User: The target is a NIPSNAP domain-containing protein from Burkholderiales, possibly just one domain of it.

Target sequence: MLYEMRTYTLKPGQTARWLDLYEAHALPVLLATEGMTLIGYFRTDVGPLNRVIHIWAYPDLAARTRALESLARNPAWTRDFLPQAHPCLESQENLLMSGVRFSPLQ

Starting minibinder: GKKKKKRKAALRRLIRRIERNHRRQMRVFSQEIRSLRPLIAAAKGNPKKRKGYRMEIAAILSLMPSLTRTVDRVVSSLRRRIRQ

This is the structural model for those sequences.
Amino acid sequence: MLYEMRTYTLKPGQTARWLDLYEAHALPVLLATEGMTLIGYFRTDVGPLNRVIHIWAYPDLAARTRALESLARNPAWTRDFLPQAHPCLESQENLLMSGVRFSPLQ
Amino acid sequence: GKKKKKRKAALRRLIRRIERNHRRQMRVFSQEIRSLRPLIAAAKGNPKKRKGYRMEIAAILSLMPSLTRTVDRVVSSLRRRIRQ
Repeated sequence: MLYEMRTYTLKPGQTARWLDLYEAHALPVLLATEGMTLIGYFRTDVGPLNRVIHIWAYPDLAARTRALESLARNPAWTRDFLPQAHPCLESQENLLMSGVRFSPLQ
Repeated sequence: GKKKKKRKAALRRLIRRIERNHRRQMRVFSQEIRSLRPLIAAAKGNPKKRKGYRMEIAAILSLMPSLTRTVDRVVSSLRRRIRQ
């Protein structure tokens, strides 16, 4: 399994709006996308403010590429979600990760 | 109207895709657990390896109902939108 941690820093005051948009418009599309498995979705309560951290799993890198290409072709993603979502974002960071031998998720 | 009917049909198609993808994910998880059990037997005499495989199975078994609850929440929300 390949894991991806996505850290999005949102503009001040935008976290509630982001979560509403994501649940209404992103999550249904992502749950319908083959090769993507939601592991967890978090927001910061203490520390650097205005962040959401979400972790996804893919069978391998090729499956991730196909999933992202599928999203790029899907109007529910490109027209209905991204234009509303982008103004909320300050920055994003992505890490591709492997599980280690003592991790429950490998 | 016509717009409302098209919207409801699109939402029903989305629900079917979510449910199909969820069934595929559950089958993949079940296959992974099935492949791990023989590795426990084959690692007889290596308690670290056996424990690692058991932890991996436990993690998958924990994730499956968690993901199902998220899918059920999203599908329920889409079904309510169809009724509106």

Where does the binder sit?

Model: All structures and binding effects here are computed, and none is measured. The binder's two helices cover a largely nonpolar helical patch formed by the target's Leu27, Pro28, Leu31 and Ala32, flanked by acidic Glu23 and Glu34. They also reach the target's strand at Thr37 and Ile39, and its tail from Pro104 to Gln106. Each mutant is compared with the parent, meaning the best design so far.

User: What happens with I18Y and N21M in the binder's first helix?

Model: Predicted binding is greatly reduced, so the parent stays. In the parent, Ile18 rests against the target's Pro28, Leu31 and Ala32, while Asn21 hydrogen-bonds to the backbone of that leucine. Tyrosine may be too bulky, and methionine's side chain cannot make that bond, but the mutant cannot be placed reliably enough to check either idea.

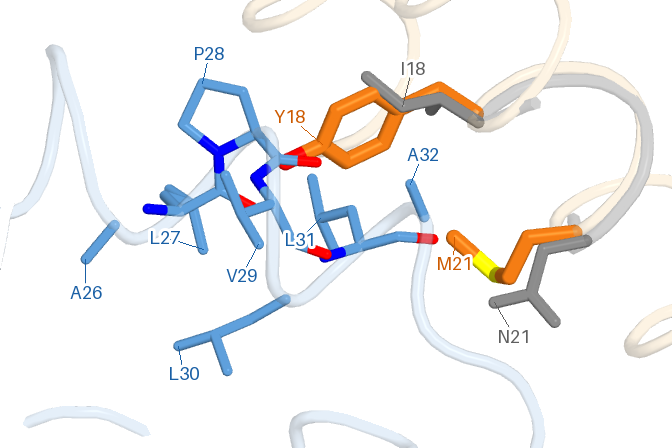
I18Y and N21M laid onto the parent's pose near target residues Ala26 to Ala32, with old side chains gray, new ones orange and the target's residues blue. Dashes in these pictures mark polar contacts in a single prediction; a bond that most other predictions lack is treated as absent in the text.

User: And G52M with S77R, in the second helix?

Model: This pair improves predicted binding and becomes the parent. Ser77 has no lasting contact, whereas Arg77 reaches the target's Glu23, plausibly helped by its length and positive charge. Met52 only grazes the target's Arg101 and Phe102, though replacing glycine may steady the helix. Either mutation could contribute.

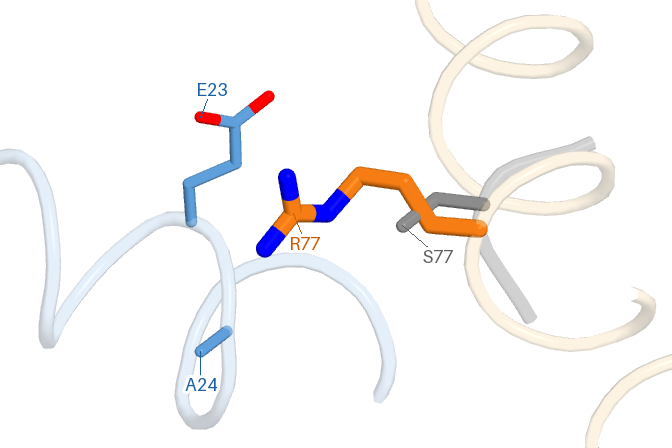
S77R beside the target's Glu23 and Ala24.

User: How about I18M and R24Y?

Model: Predicted binding is reduced, and neither is kept. Met18 touches the same patch as isoleucine. Tyr24 still lies against the target's Glu34 and adds Gly35 and Pro59, but it lacks the charge to complement the glutamate. Elsewhere, the binder's Asn21 gains backbone hydrogen bonds, while its Val71 loses the target's Leu31. The added contacts evidently do not make up for what is lost.

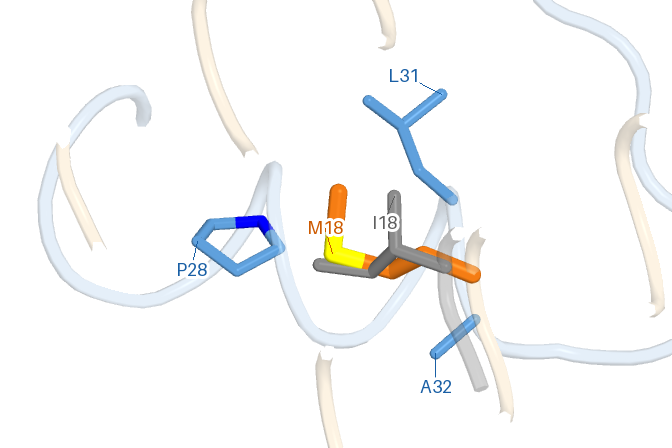
I18M with the target's Pro28, Leu31 and Ala32.

User: What do Q25N and L63V do?

Model: They reduce predicted binding sharply and are discarded. Both shorten a side chain. The binder's Gln25 hydrogen-bonds to the target's Thr37 and the backbone of Met36, but Asn25 keeps only the Thr37 bond. Val63 loses the contact leucine makes with the target's Ile39. Lost reach is a plausible cause at both positions.

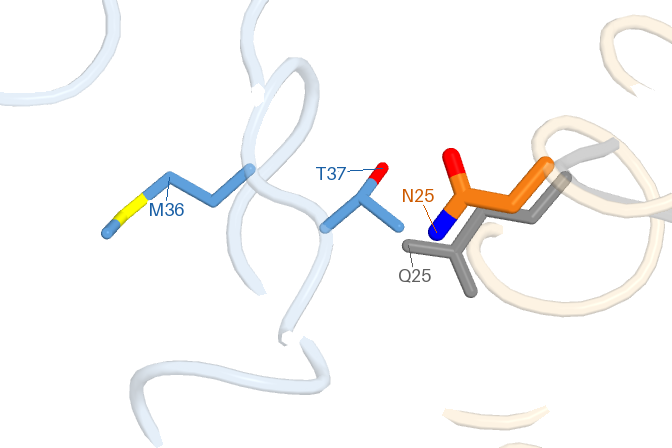
Q25N next to the target's Met36 and Thr37.

User: What about F29I with R77N?

Model: The mutant shows reduced predicted binding, so the parent stands. Short, neutral Asn77 only brushes the target's Glu23, which arginine lies against. Ile29 also gives up phenylalanine's faint contact with the target's Thr37. Position 77 looks like the larger loss, though the two are not separated.

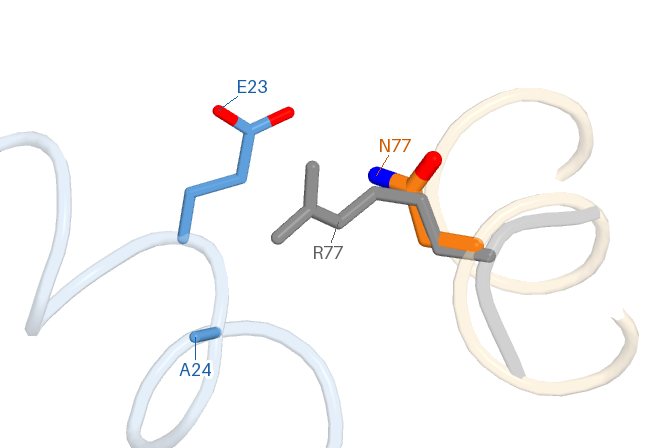
R77N near the target's Glu23 and Ala24.

User: Suppose the second helix takes A59V, L63R and T70I.

Model: Predicted binding is essentially unchanged, and the parent is retained. Val59 adds the target's Leu105 to alanine's contact with Pro104, and Ile70 settles against the target's Leu31, which threonine only skims. Arg63 trades leucine's packing on the target's Ile39 for glancing contacts. Nonpolar gains may offset that loss.

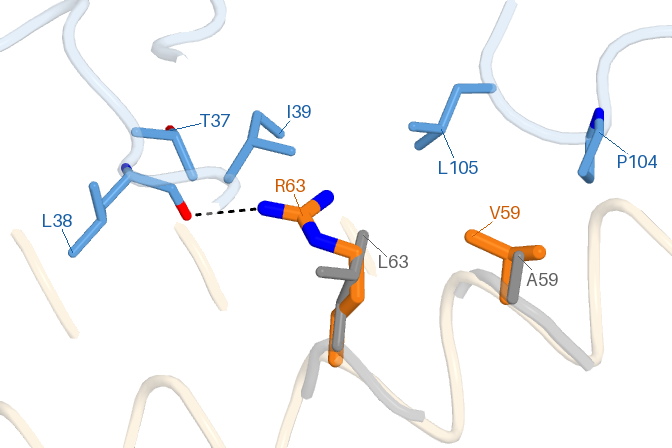
L63R and A59V with the target's Thr37, Leu38, Ile39, Pro104 and Leu105.

User: And the combination R24G, Q25N and T70V?

Model: Here predicted binding is reduced, and all three are dropped. Gly24 loses arginine's contact with the target's Glu34 and may loosen the helix. Asn25 again misses the backbone of the target's Met36. Val70, like threonine, hardly meets the target, so it seems to offer little in return.

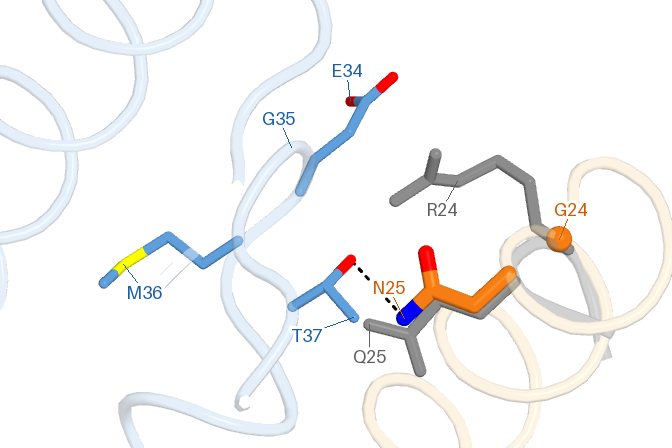
Q25N and R24G along target residues Glu34 to Thr37.

User: How does a mutant with L63W, V74L and L78Q fare?

Model: Its predicted binding is greatly reduced, and it is set aside. The parent's Val74 nestles against the target's Leu27, Pro28 and Leu31, with its Leu78 at the edge of that patch and its Leu63 on the target's Ile39. Larger residues at 63 and 74 could crowd the interface, and glutamine makes 78 polar. With no trustworthy pose for the mutant, these remain guesses.

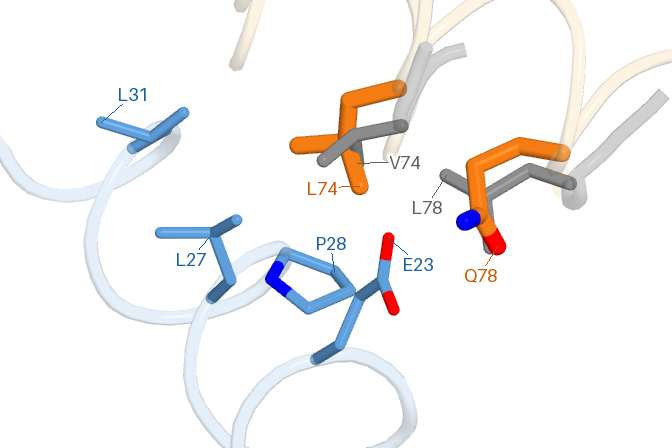
V74L and L78Q with the target's Glu23, Leu27, Pro28 and Leu31.

User: What comes of L14F, L63K and R73N?

Model: A large reduction in predicted binding, so the parent carries on. Phe14 extends leucine's contact with the target's Pro28 to Val29 and Ala32. However, Asn73 loses arginine's salt bridge to the target's Glu23, and Lys63 leaves the target's Ile39 for Leu105. The binder's Glu56 also loses a hydrogen bond to the target's Gln106. These losses may outweigh the ring's wider coverage.

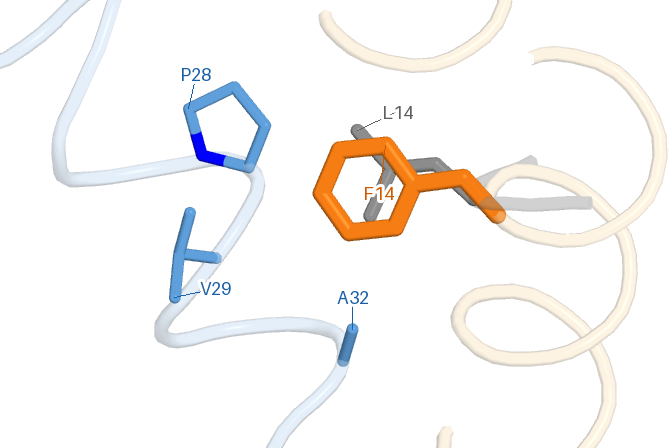
L14F beside the target's Pro28, Val29 and Ala32.

User: What about L67I, V71R and L78A?

Model: Together they reduce predicted binding and are not kept. Ile67 sits closer to the target's Thr37 than leucine does, but Arg71 gives up most of valine's contact with the target's Leu31, and Ala78 falls short of the target's Pro28. A charge and a smaller side chain probably both leave this nonpolar patch less well covered.

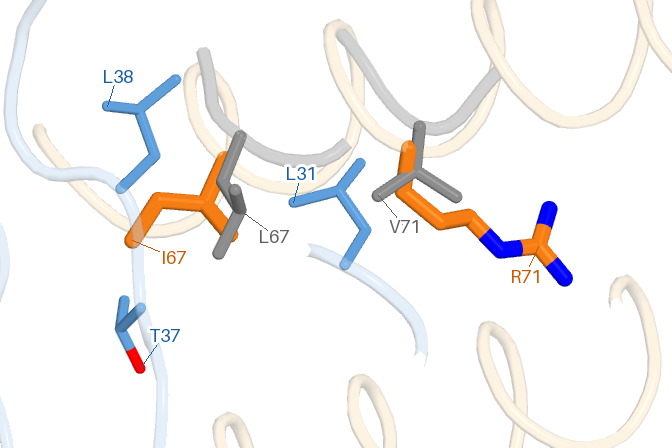
L67I and V71R with the target's Leu31, Thr37 and Leu38.

User: And R17Y with M55W?

Model: Predicted binding is strongly reduced, leaving the parent in place. Tyr17 presses on the target's Ala32 and Trp55 on its Pro104, where the old side chains make only light contact. The binder's Val71 loses the target's Leu31, so the rings may shift the fit, but the contacts do not explain so large a drop.

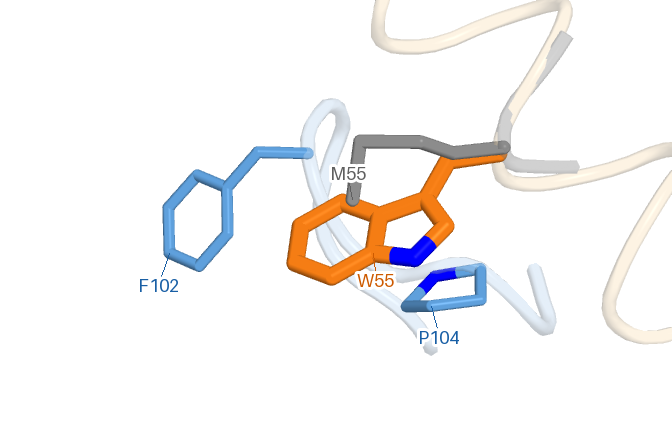
M55W near the target's Phe102 and Pro104.

User: What is the effect of N21Q, E56Q and R69K?

Model: Predicted binding is improved, and this mutant becomes the parent. Gln21 exchanges asparagine's hydrogen bond to the backbone of the target's Leu31 for packing along Ala32, Thr33 and Glu34. Gln56 lies against the target's Pro104 and Gln106, without glutamate's hydrogen bond to the latter. Position 69 stays clear of the target. Longer reach at 21 or removing the charge at 56 may help, but neither is isolated.

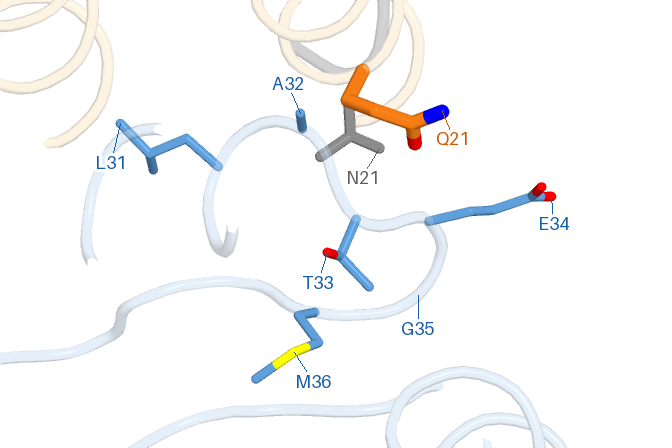
N21Q along target residues Leu31 to Met36.

User: From there, what do Q56V, R77H and L78Y do?

Model: They leave predicted binding greatly reduced and are rejected. The mutant has no dependable pose, so only the parent offers clues. Its Arg77 forms a salt bridge with the target's Glu23, which shorter, mostly neutral histidine is unlikely to match. Val56 may not span the target's Pro104 and Gln106, and Tyr78 may fit the target's Pro28 less well than leucine.

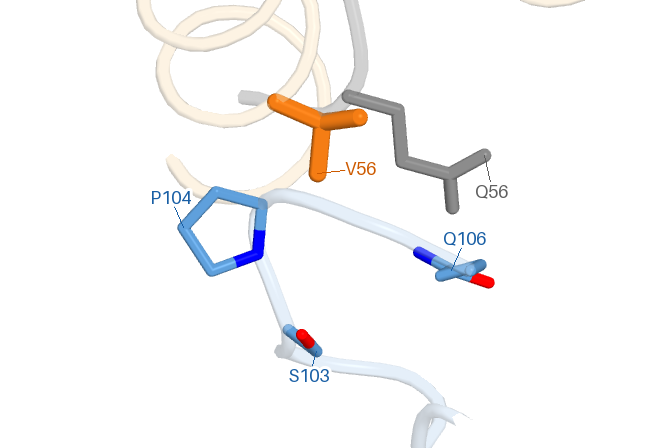
Q56V with the target's Ser103, Pro104 and Gln106.

User: How about R17A and V28R?

Model: Predicted binding is about the same, so the parent remains. Ala17 keeps only a trace of arginine's contact with the target's Ala32. Arg28 brushes the target's Met1 and Pro59, where valine has no stable contact. Both positions appear peripheral, unless small effects cancel.

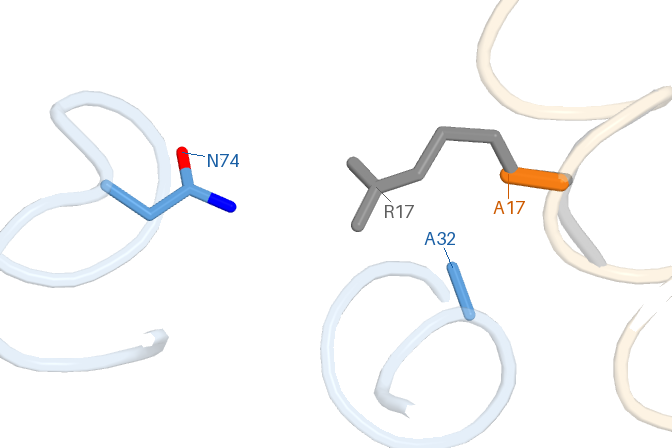
R17A near the target's Ala32 and Asn74.

User: And Q25N paired with R83A?

Model: The pair reduces predicted binding and is not carried forward. Asn25 holds the target's Thr37 but again loses glutamine's bond to the backbone of Met36. The binder's position 83 has no steady contact before or after, which points toward Q25N, although an indirect effect of R83A is possible.

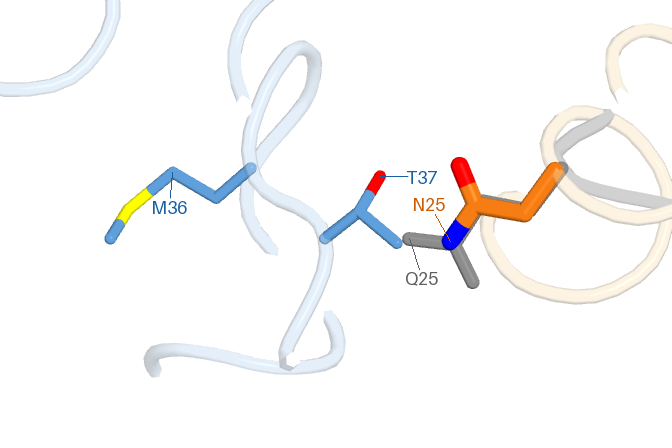
Q25N beside the target's Met36 and Thr37.

User: What about E19L, V28R and L36K?

Model: There is no real change in predicted binding, and the parent stays. The binder's positions 19 and 36 remain off the interface, and Arg28 just grazes the target's Pro59. Elsewhere, contacts with the target's Ala32, Met36 backbone and Ile39 lapse without apparent cost, a caution against resting any explanation on a single contact.

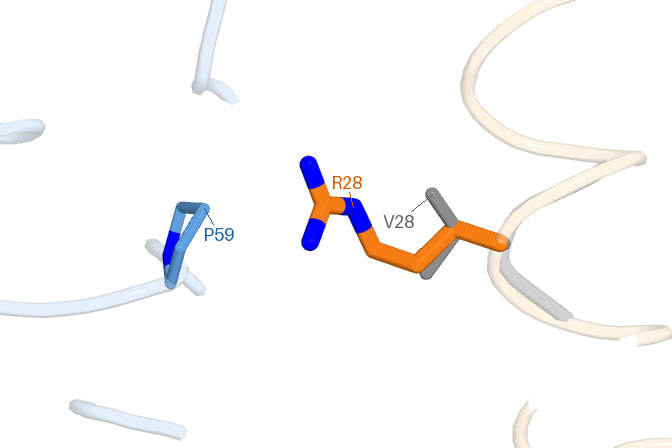
V28R near the target's Pro59.

User: Which design is best overall?

Model: The one carrying N21Q, G52M, E56Q, R69K and S77R. Its predicted binding is improved over the start, and its interface is modelled with confidence.

Final sequence: GKKKKKRKAALRRLIRRIERQHRRQMRVFSQEIRSLRPLIAAAKGNPKKRKMYRMQIAAILSLMPSLTKTVDRVVSRLRRRIRQ

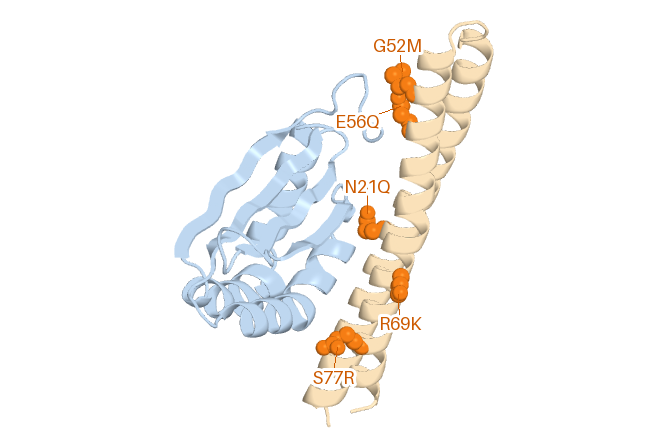
The whole final complex, with the target pale blue, the binder pale orange and side chains that differ from the start as orange spheres.

User: So what does this target want from a binder?

Model: The predictions favor medium-sized aliphatic side chains over the target's Leu27, Pro28, Leu31 and Ala32, supplied by the binder's Leu14, Ile18, Val74 and Leu78. Around them, they favor long positive side chains: the binder's Arg73 and Arg77 for the target's Glu23, and its Arg24 for the target's Glu34.

Glutamine suits binder positions 21 and 25, along the target's stretch from Ala32 to Thr37, and position 56, against the target's tail. The binder's Ala59 meets the target's Pro104 and its Leu63 meets Ile39, although valine and arginine there are tolerated together with T70I.

The predictions discourage shortening the binder's Gln25, removing the arginines that face the glutamates, and adding charge or aromatic bulk over the nonpolar patch. Every mutant that introduces an aromatic ring has reduced predicted binding, even where it gains contacts. Because mutations always come in groups, these preferences are inferences rather than isolated effects.